# Binder design review: a DUF6916 domain-containing protein

The target is a DUF6916 domain-containing protein from Pseudoalteromonas phenolica.

Target sequence: MPENEQQEIGDINFAQSLIKLSLESLKPMEGNTIEITSLTSNQSFKAQIDEVVIGKTEGKRWESFVIYLDVCPKQDVVLTQGYYRVNFNELGIYDLFSSPNSETELEFCFNFDKKLRAEEKALKTS

Starting minibinder: RKLFKKSLKEIKKAIKAAAKELDLEFDFEDEDEDEDEEFEFTESELFAFVLAIIESLKRKIISAEMLKKFEKIAFAVLQAFKKEQQ

Predicted complex (target, then binder):
Amino acid sequence: MPENEQQEIGDINFAQSLIKLSLESLKPMEGNTIEITSLTSNQSFKAQIDEVVIGKTEGKRWESFVIYLDVCPKQDVVLTQGYYRVNFNELGIYDLFSSPNSETELEFCFNFDKKLRAEEKALKTS
Amino acid sequence: RKLFKKSLKEIKKAIKAAAKELDLEFDFEDEDEDEDEEFEFTESELFAFVLAIIESLKRKIISAEMLKKFEKIAFAVLQAFKKEQQ
């Protein structure tokens, strides 16, 4: 009924939903090897999830976490700043920005306005 | 990797400047709060936080087209801060 608040009618493609990604859902994946594709070079490679940690802005307003990954040995990839398609298996596939920390280390950083995230979750259950 | 020491106040100012420079209409209602605390960010952290702030200012679920506009602003903010450190 209150659909007047969604006045962006006419665009059938919504931005990707990140509801399934959280510290809680990603932490158990530490040590797992996942597949990543650079959207700059279209190169696919495997990387191992090193650590999932609480982000610097975590607090009253912001939910924040960071996932660190290391490119596996024998991958033919050049890491550049840009977007990556990341396959978190049952949690889904997401296009995420990274400015790599080194030739082999990536980080993906997440920040959510807690009110907006709660509203998105409420919409999906109704 | 290079770290960026920025406050929320500095980031919001840069967002407004980037949106204006890109000639993108962007309604921005700023609630007064002391935002002088500084954090040290990597480039990835800074980009992700800037984008989250822009999304928060619109306070709604967004289209893919609108997200691309927000990403454009976030890239411009990142580039502006990188130039400051030259």

Nothing here is measured in a lab, and every structure and outcome is a computed prediction.

## The binder's N terminus and helix 2

R1S leaves the minibinder a predicted equal of the starting design, which remains the current lead. Binder R1 rests against target N101, whereas serine finds no lasting partner. That contact appears dispensable.

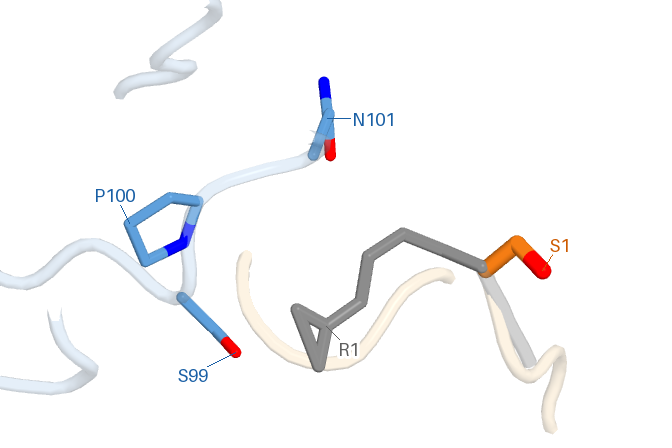
R1S near target S99, P100 and N101, with the old side chain gray, the new one orange and target residues blue. Only one of the repeated predictions is pictured each time, with dashes for its possible hydrogen bonds; a bond that most other predictions lack is treated as absent in the text.

For the A52G variant, the predicted strength of binding shrinks. Binder A52, in helix 2, sits against target W62 and N111, which glycine only grazes. The methyl group probably fills a small space, and glycine may also loosen the helix.

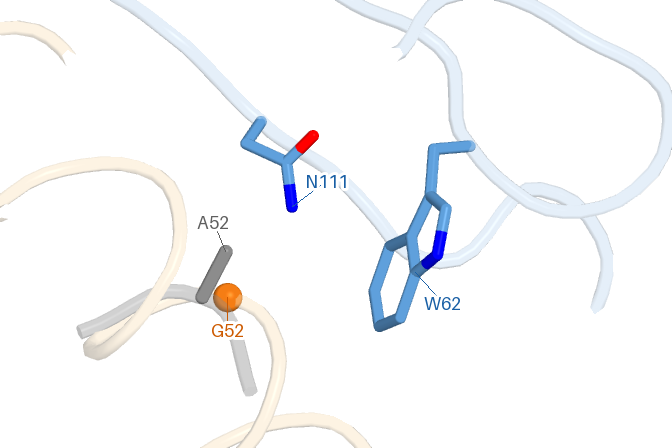
A52G beside target W62 and N111.

Under T42Y, K60I and S63L, the modelled affinity moves sharply downward. Binder T42, just before helix 2, hydrogen-bonds to target E107, while K60 and S63 only skim the target. The variant has no reliable placement, so losing that bond is just one possible cause.

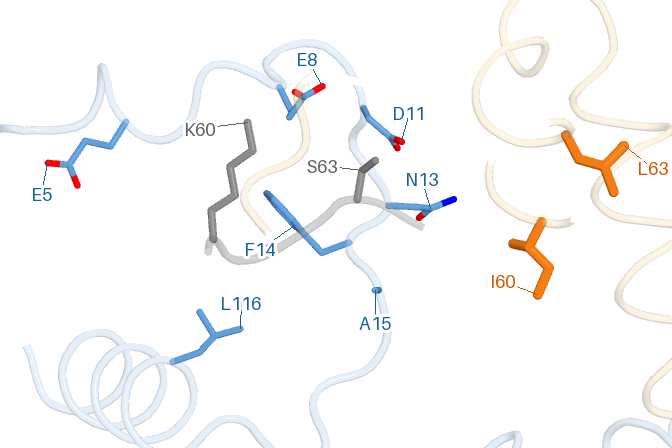
S63L and K60I laid onto the current lead's pose, near target N13, F14, A15 and L116.

In the modelled complex, the A52Y variant binds far less favorably than the current lead. The ring reaches target L18, F110, N111 and F112, but the binder shifts and its S56 no longer packs against target W62. Together with the glycine result, this suggests a space sized for alanine.

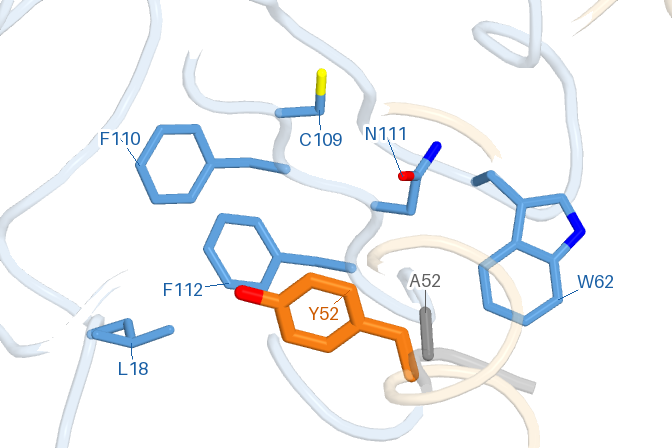
A52Y among target L18, W62, F110, N111 and F112.

## Strand 2 and the aromatic contacts

F41D leaves a much weaker binder in the prediction. Binder F41, in strand 2, lies against target T57, and the aspartate variant cannot be placed with confidence. A short, charged side chain probably cannot replace the ring's packing, which may also support the binder's own fold.

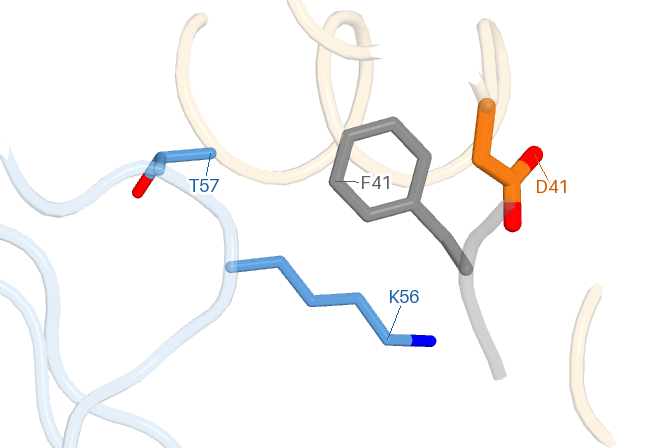
F41D laid onto the current lead's pose, by target K56 and T57.

For the F49L variant, the computed strength of binding persists, and the current lead stays. Binder F49 covers target T57, W62 and N111, and leucine keeps all but W62. A smaller hydrophobic side chain seems sufficient here.

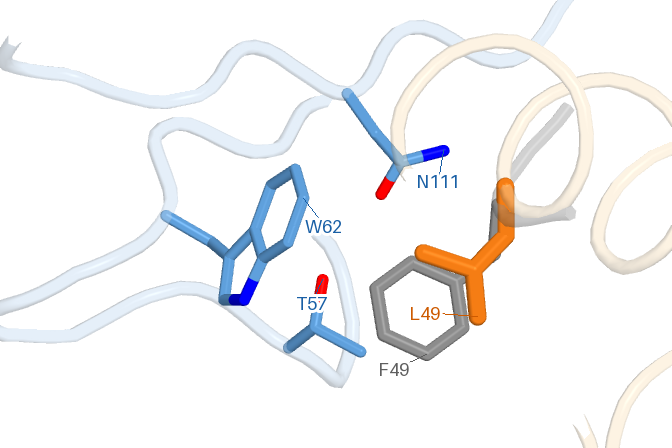
F49L facing target T57, W62 and N111.

Under R1Y, I61W and L78Y, the expected affinity moves downward. Binder Y1 still meets target N101, and Y78 gains a hydrogen bond to target Q81. However, binder W61 loses the isoleucine's packing on target F14 and L123, and nearby backbone bonds to target N13 and A15 disappear. Tryptophan may be too bulky for this loop, though its effect is not isolated.

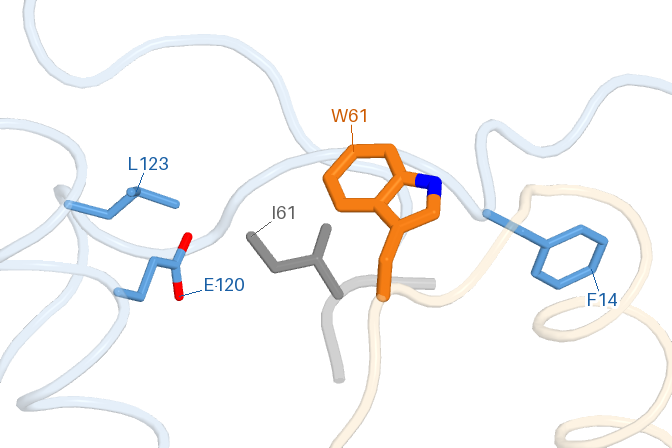
I61W near target F14, E120 and L123.

## Around the start of helix 2

When modelled with the target, the variant carrying E43Q, E45F and K60N binds far less favorably than the current lead. Binder E43 hydrogen-bonds to target S99, and E45 forms a salt bridge with target K56. Phenylalanine cannot make that bridge, which is a plausible cause, but the variant's placement is too uncertain to check.

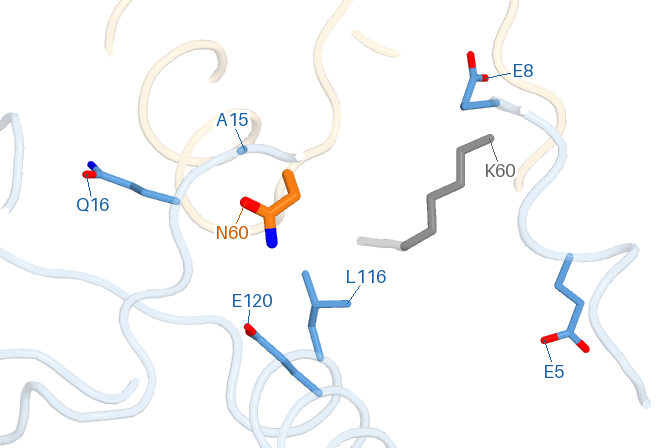
K60N laid onto the current lead's pose, near target A15, Q16, L116 and E120.

S44Y leaves the binder weaker by prediction. Binder S44 hydrogen-bonds to the backbone of target S99. Tyrosine instead bonds to the backbone of target F97, E107 and C109, but the pose shifts, and binder T42 and E43 lose their hydrogen bonds. The large ring apparently gains contacts at its neighbors' expense.

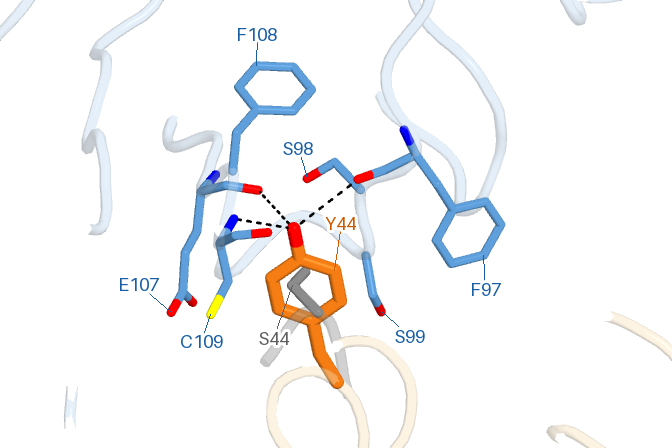
S44Y among target F97, S98, S99, E107, F108 and C109.

For the variant with F41Y, E43D and L51Y, the modelled strength of binding shrinks. Binder D43 keeps the bond to target S99, but Y41 now only brushes target K56 and T57, and Y51 adds just a faint touch on target F14. Backbone bonds to target N13 and A15 also go. The tyrosines are the likelier culprits, although neither is tested alone.

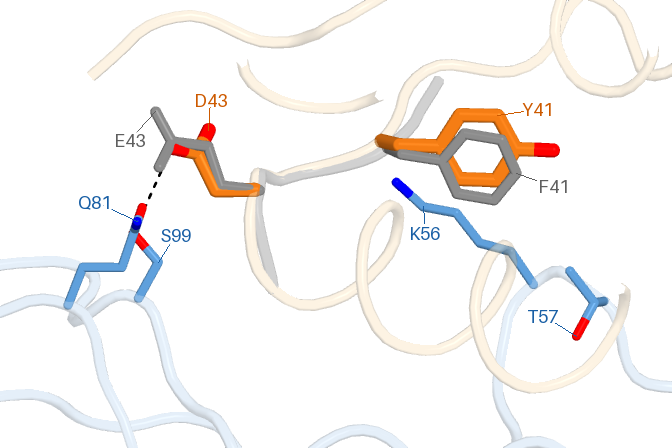
E43D and F41Y with target K56, T57, Q81 and S99.

Under E45K, A48L and L78W, the predicted affinity drops steeply, and no dependable pose emerges. Lysine replaces the acidic partner of target K56 with a like charge, while leucine adds bulk where binder A48 meets target C109. Either could spoil the fit, as could tryptophan at the previously marginal position 78.

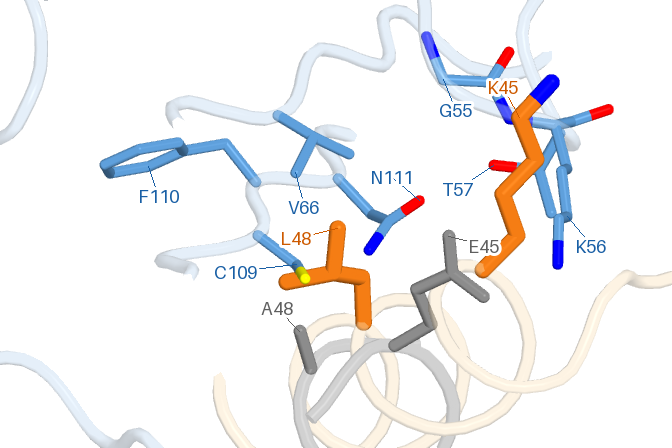
E45K and A48L laid onto the current lead's pose, near target K56, T57, C109 and F110.

In the computed complex, the E43G variant binds about as favorably as the current lead and is not kept. The hydrogen bond to target S99 goes, while binder L78 gains packing on target F97 and binder K82 bonds to target Q81. Either the glutamate contributes little or these contacts compensate.

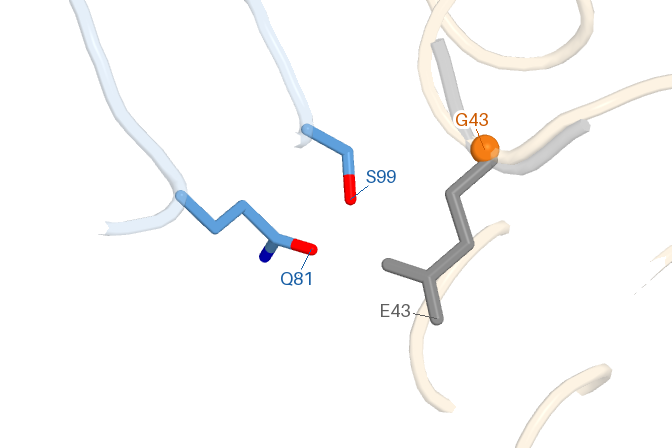
E43G beside target Q81 and S99.

## The tip of helix 3 and the loop facing target R61

A64P leaves an equally good binder by prediction, so the current lead holds. Binder A64 makes a backbone hydrogen bond with target N13. Proline, which has no amide hydrogen, loses that bond and leans on target I12. It is probably tolerated because proline suits the start of a helix.

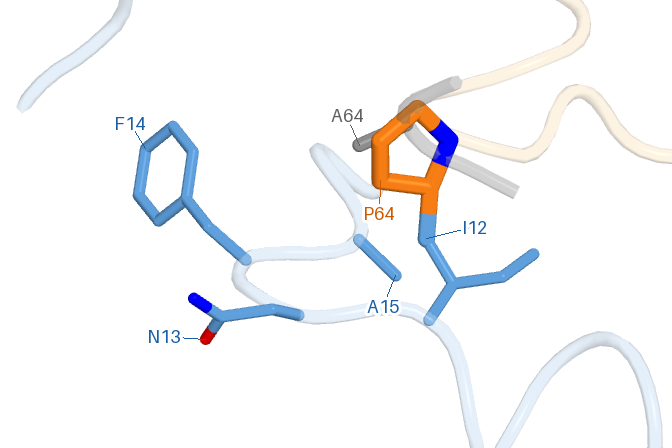
A64P near target I12, N13, F14 and A15.

For the E31L variant, the predicted strength of binding grows, and it becomes the current lead. Binder E31 has no stable target contact, whereas leucine packs against target R61. Binder D30 gains a backbone hydrogen bond to that arginine, and binder E33 bonds to target W62. Leucine may settle this acidic loop against the arginine's hydrocarbon stem. The gain comes despite losing the backbone bond from binder I62 to target A15.

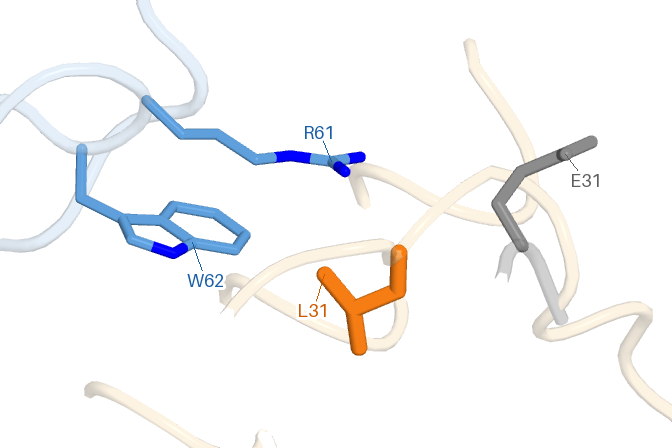
E31L by target R61 and W62, with the old binder laid onto the new pose.

## Along helices 2 and 3

Under F47V, S56K and K68E, the computed affinity moves far downward. Binder V47 keeps target F97 but loses Y83, and E68 largely lets go of target F14. The binder's new K56 forms a salt bridge with target D113 but gives up serine's hydrogen bond to target R61, and binder L31 loses that arginine too. A long cation may disturb this patch, though the three mutations cannot be separated.

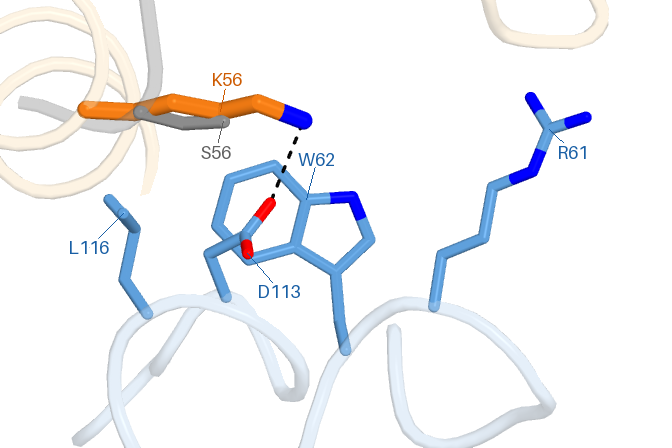
S56K among target R61, W62, D113 and L116.

Modelled against the target, the variant with E45D, F49Y and L67F binds about as favorably as the current lead, which stays. Binder D45 preserves the salt bridge to target K56, and Y49 retains target T57, W62 and N111. Binder F67 keeps target F14 but loses A15. These conservative changes seem to preserve the chemistry that matters.

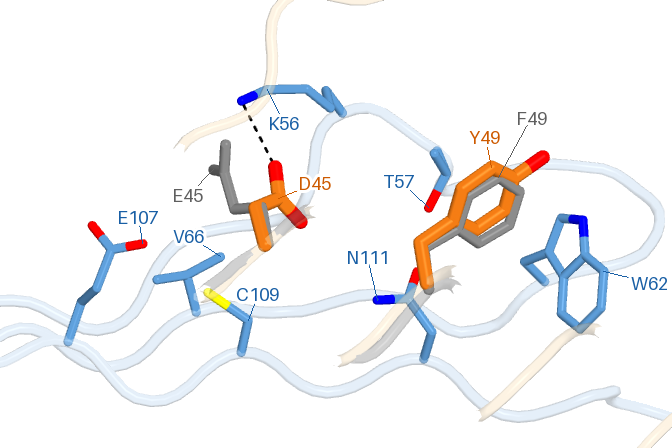
E45D and F49Y near target K56, T57, W62, C109 and N111.

I54R leaves a far weaker binder in the model. Binder I54 has no steady contact with the target, and arginine merely grazes target F14. Binder D30 and E33 lose their bonds to target R61 and W62. The local contacts do not explain this; isoleucine may belong to the binder's core, where a charge would be disruptive.

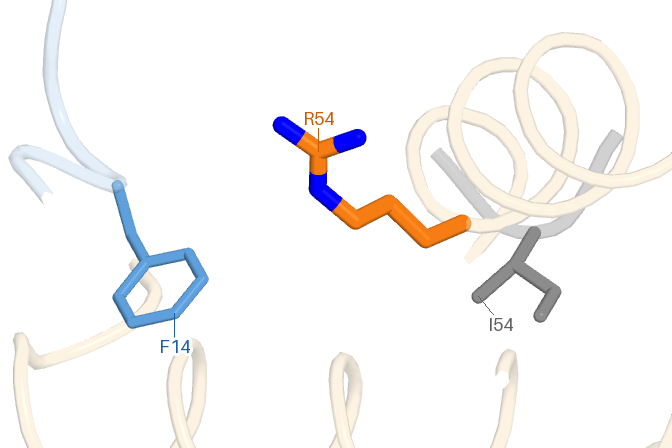
I54R near target F14.

For the variant with S7T, S44N and L67R, the expected strength of binding grows, making it the current lead. Binder N44 keeps serine's bond to the backbone of target S99, adds one to the backbone of target E107, and extends its packing to target S98, S99 and C109. Binder R67 keeps target A15 but releases F14, and position 7 stays off the interface. Binder I62 and A64 regain backbone bonds to target A15 and N13, while L31 loses its packing on target R61. Asparagine's compact amide is an appealing explanation, but no variant isolates it.

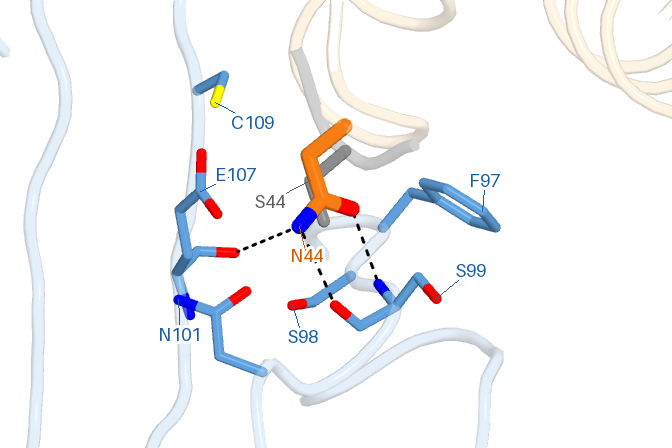
S44N among target F97, S98, S99, E107 and C109.

## What this target wants

The best design carries S7T, E31L, S44N and L67R. It has a confidently modelled interface and is predicted to bind far better than the starting design.

Final sequence: RKLFKKTLKEIKKAIKAAAKELDLEFDFEDLDEDEDEEFEFTENELFAFVLAIIESLKRKIISAEMRKKFEKIAFAVLQAFKKEQQ

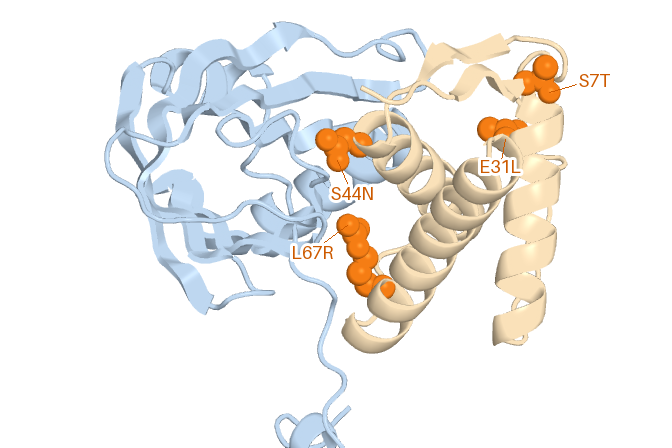
The whole final complex, with the target pale blue, the binder pale orange and side chains that differ from the start as orange spheres.

The predictions favor a closely fitted helix 2 at the center of the interface. Binder position 52 needs alanine against target W62 and N111, with both glycine and tyrosine faring worse. Position 44 suits a compact polar side chain that bonds to the target backbone, with asparagine in the best design. An acid at 45 pairs with target K56, and leucine, phenylalanine or tyrosine can serve at 49. Binder F47, A48 and S56 are sensible to retain, although they change only in combined variants.

Around that helix, the models favor binder F41 against target T57 and leucine at 31, which ends up against target W62. Binder I61 packs on target F14, while backbone bonds to target N13 and A15 are not essential. Binder positions 1, 43 and 64 tolerate change.

The predictions argue against tyrosine at 44 or 52, aspartate at 41 and arginine at 54, and more tentatively against removing the acid at 45. Extra contacts from a large side chain do not help when they shift the binder out of place.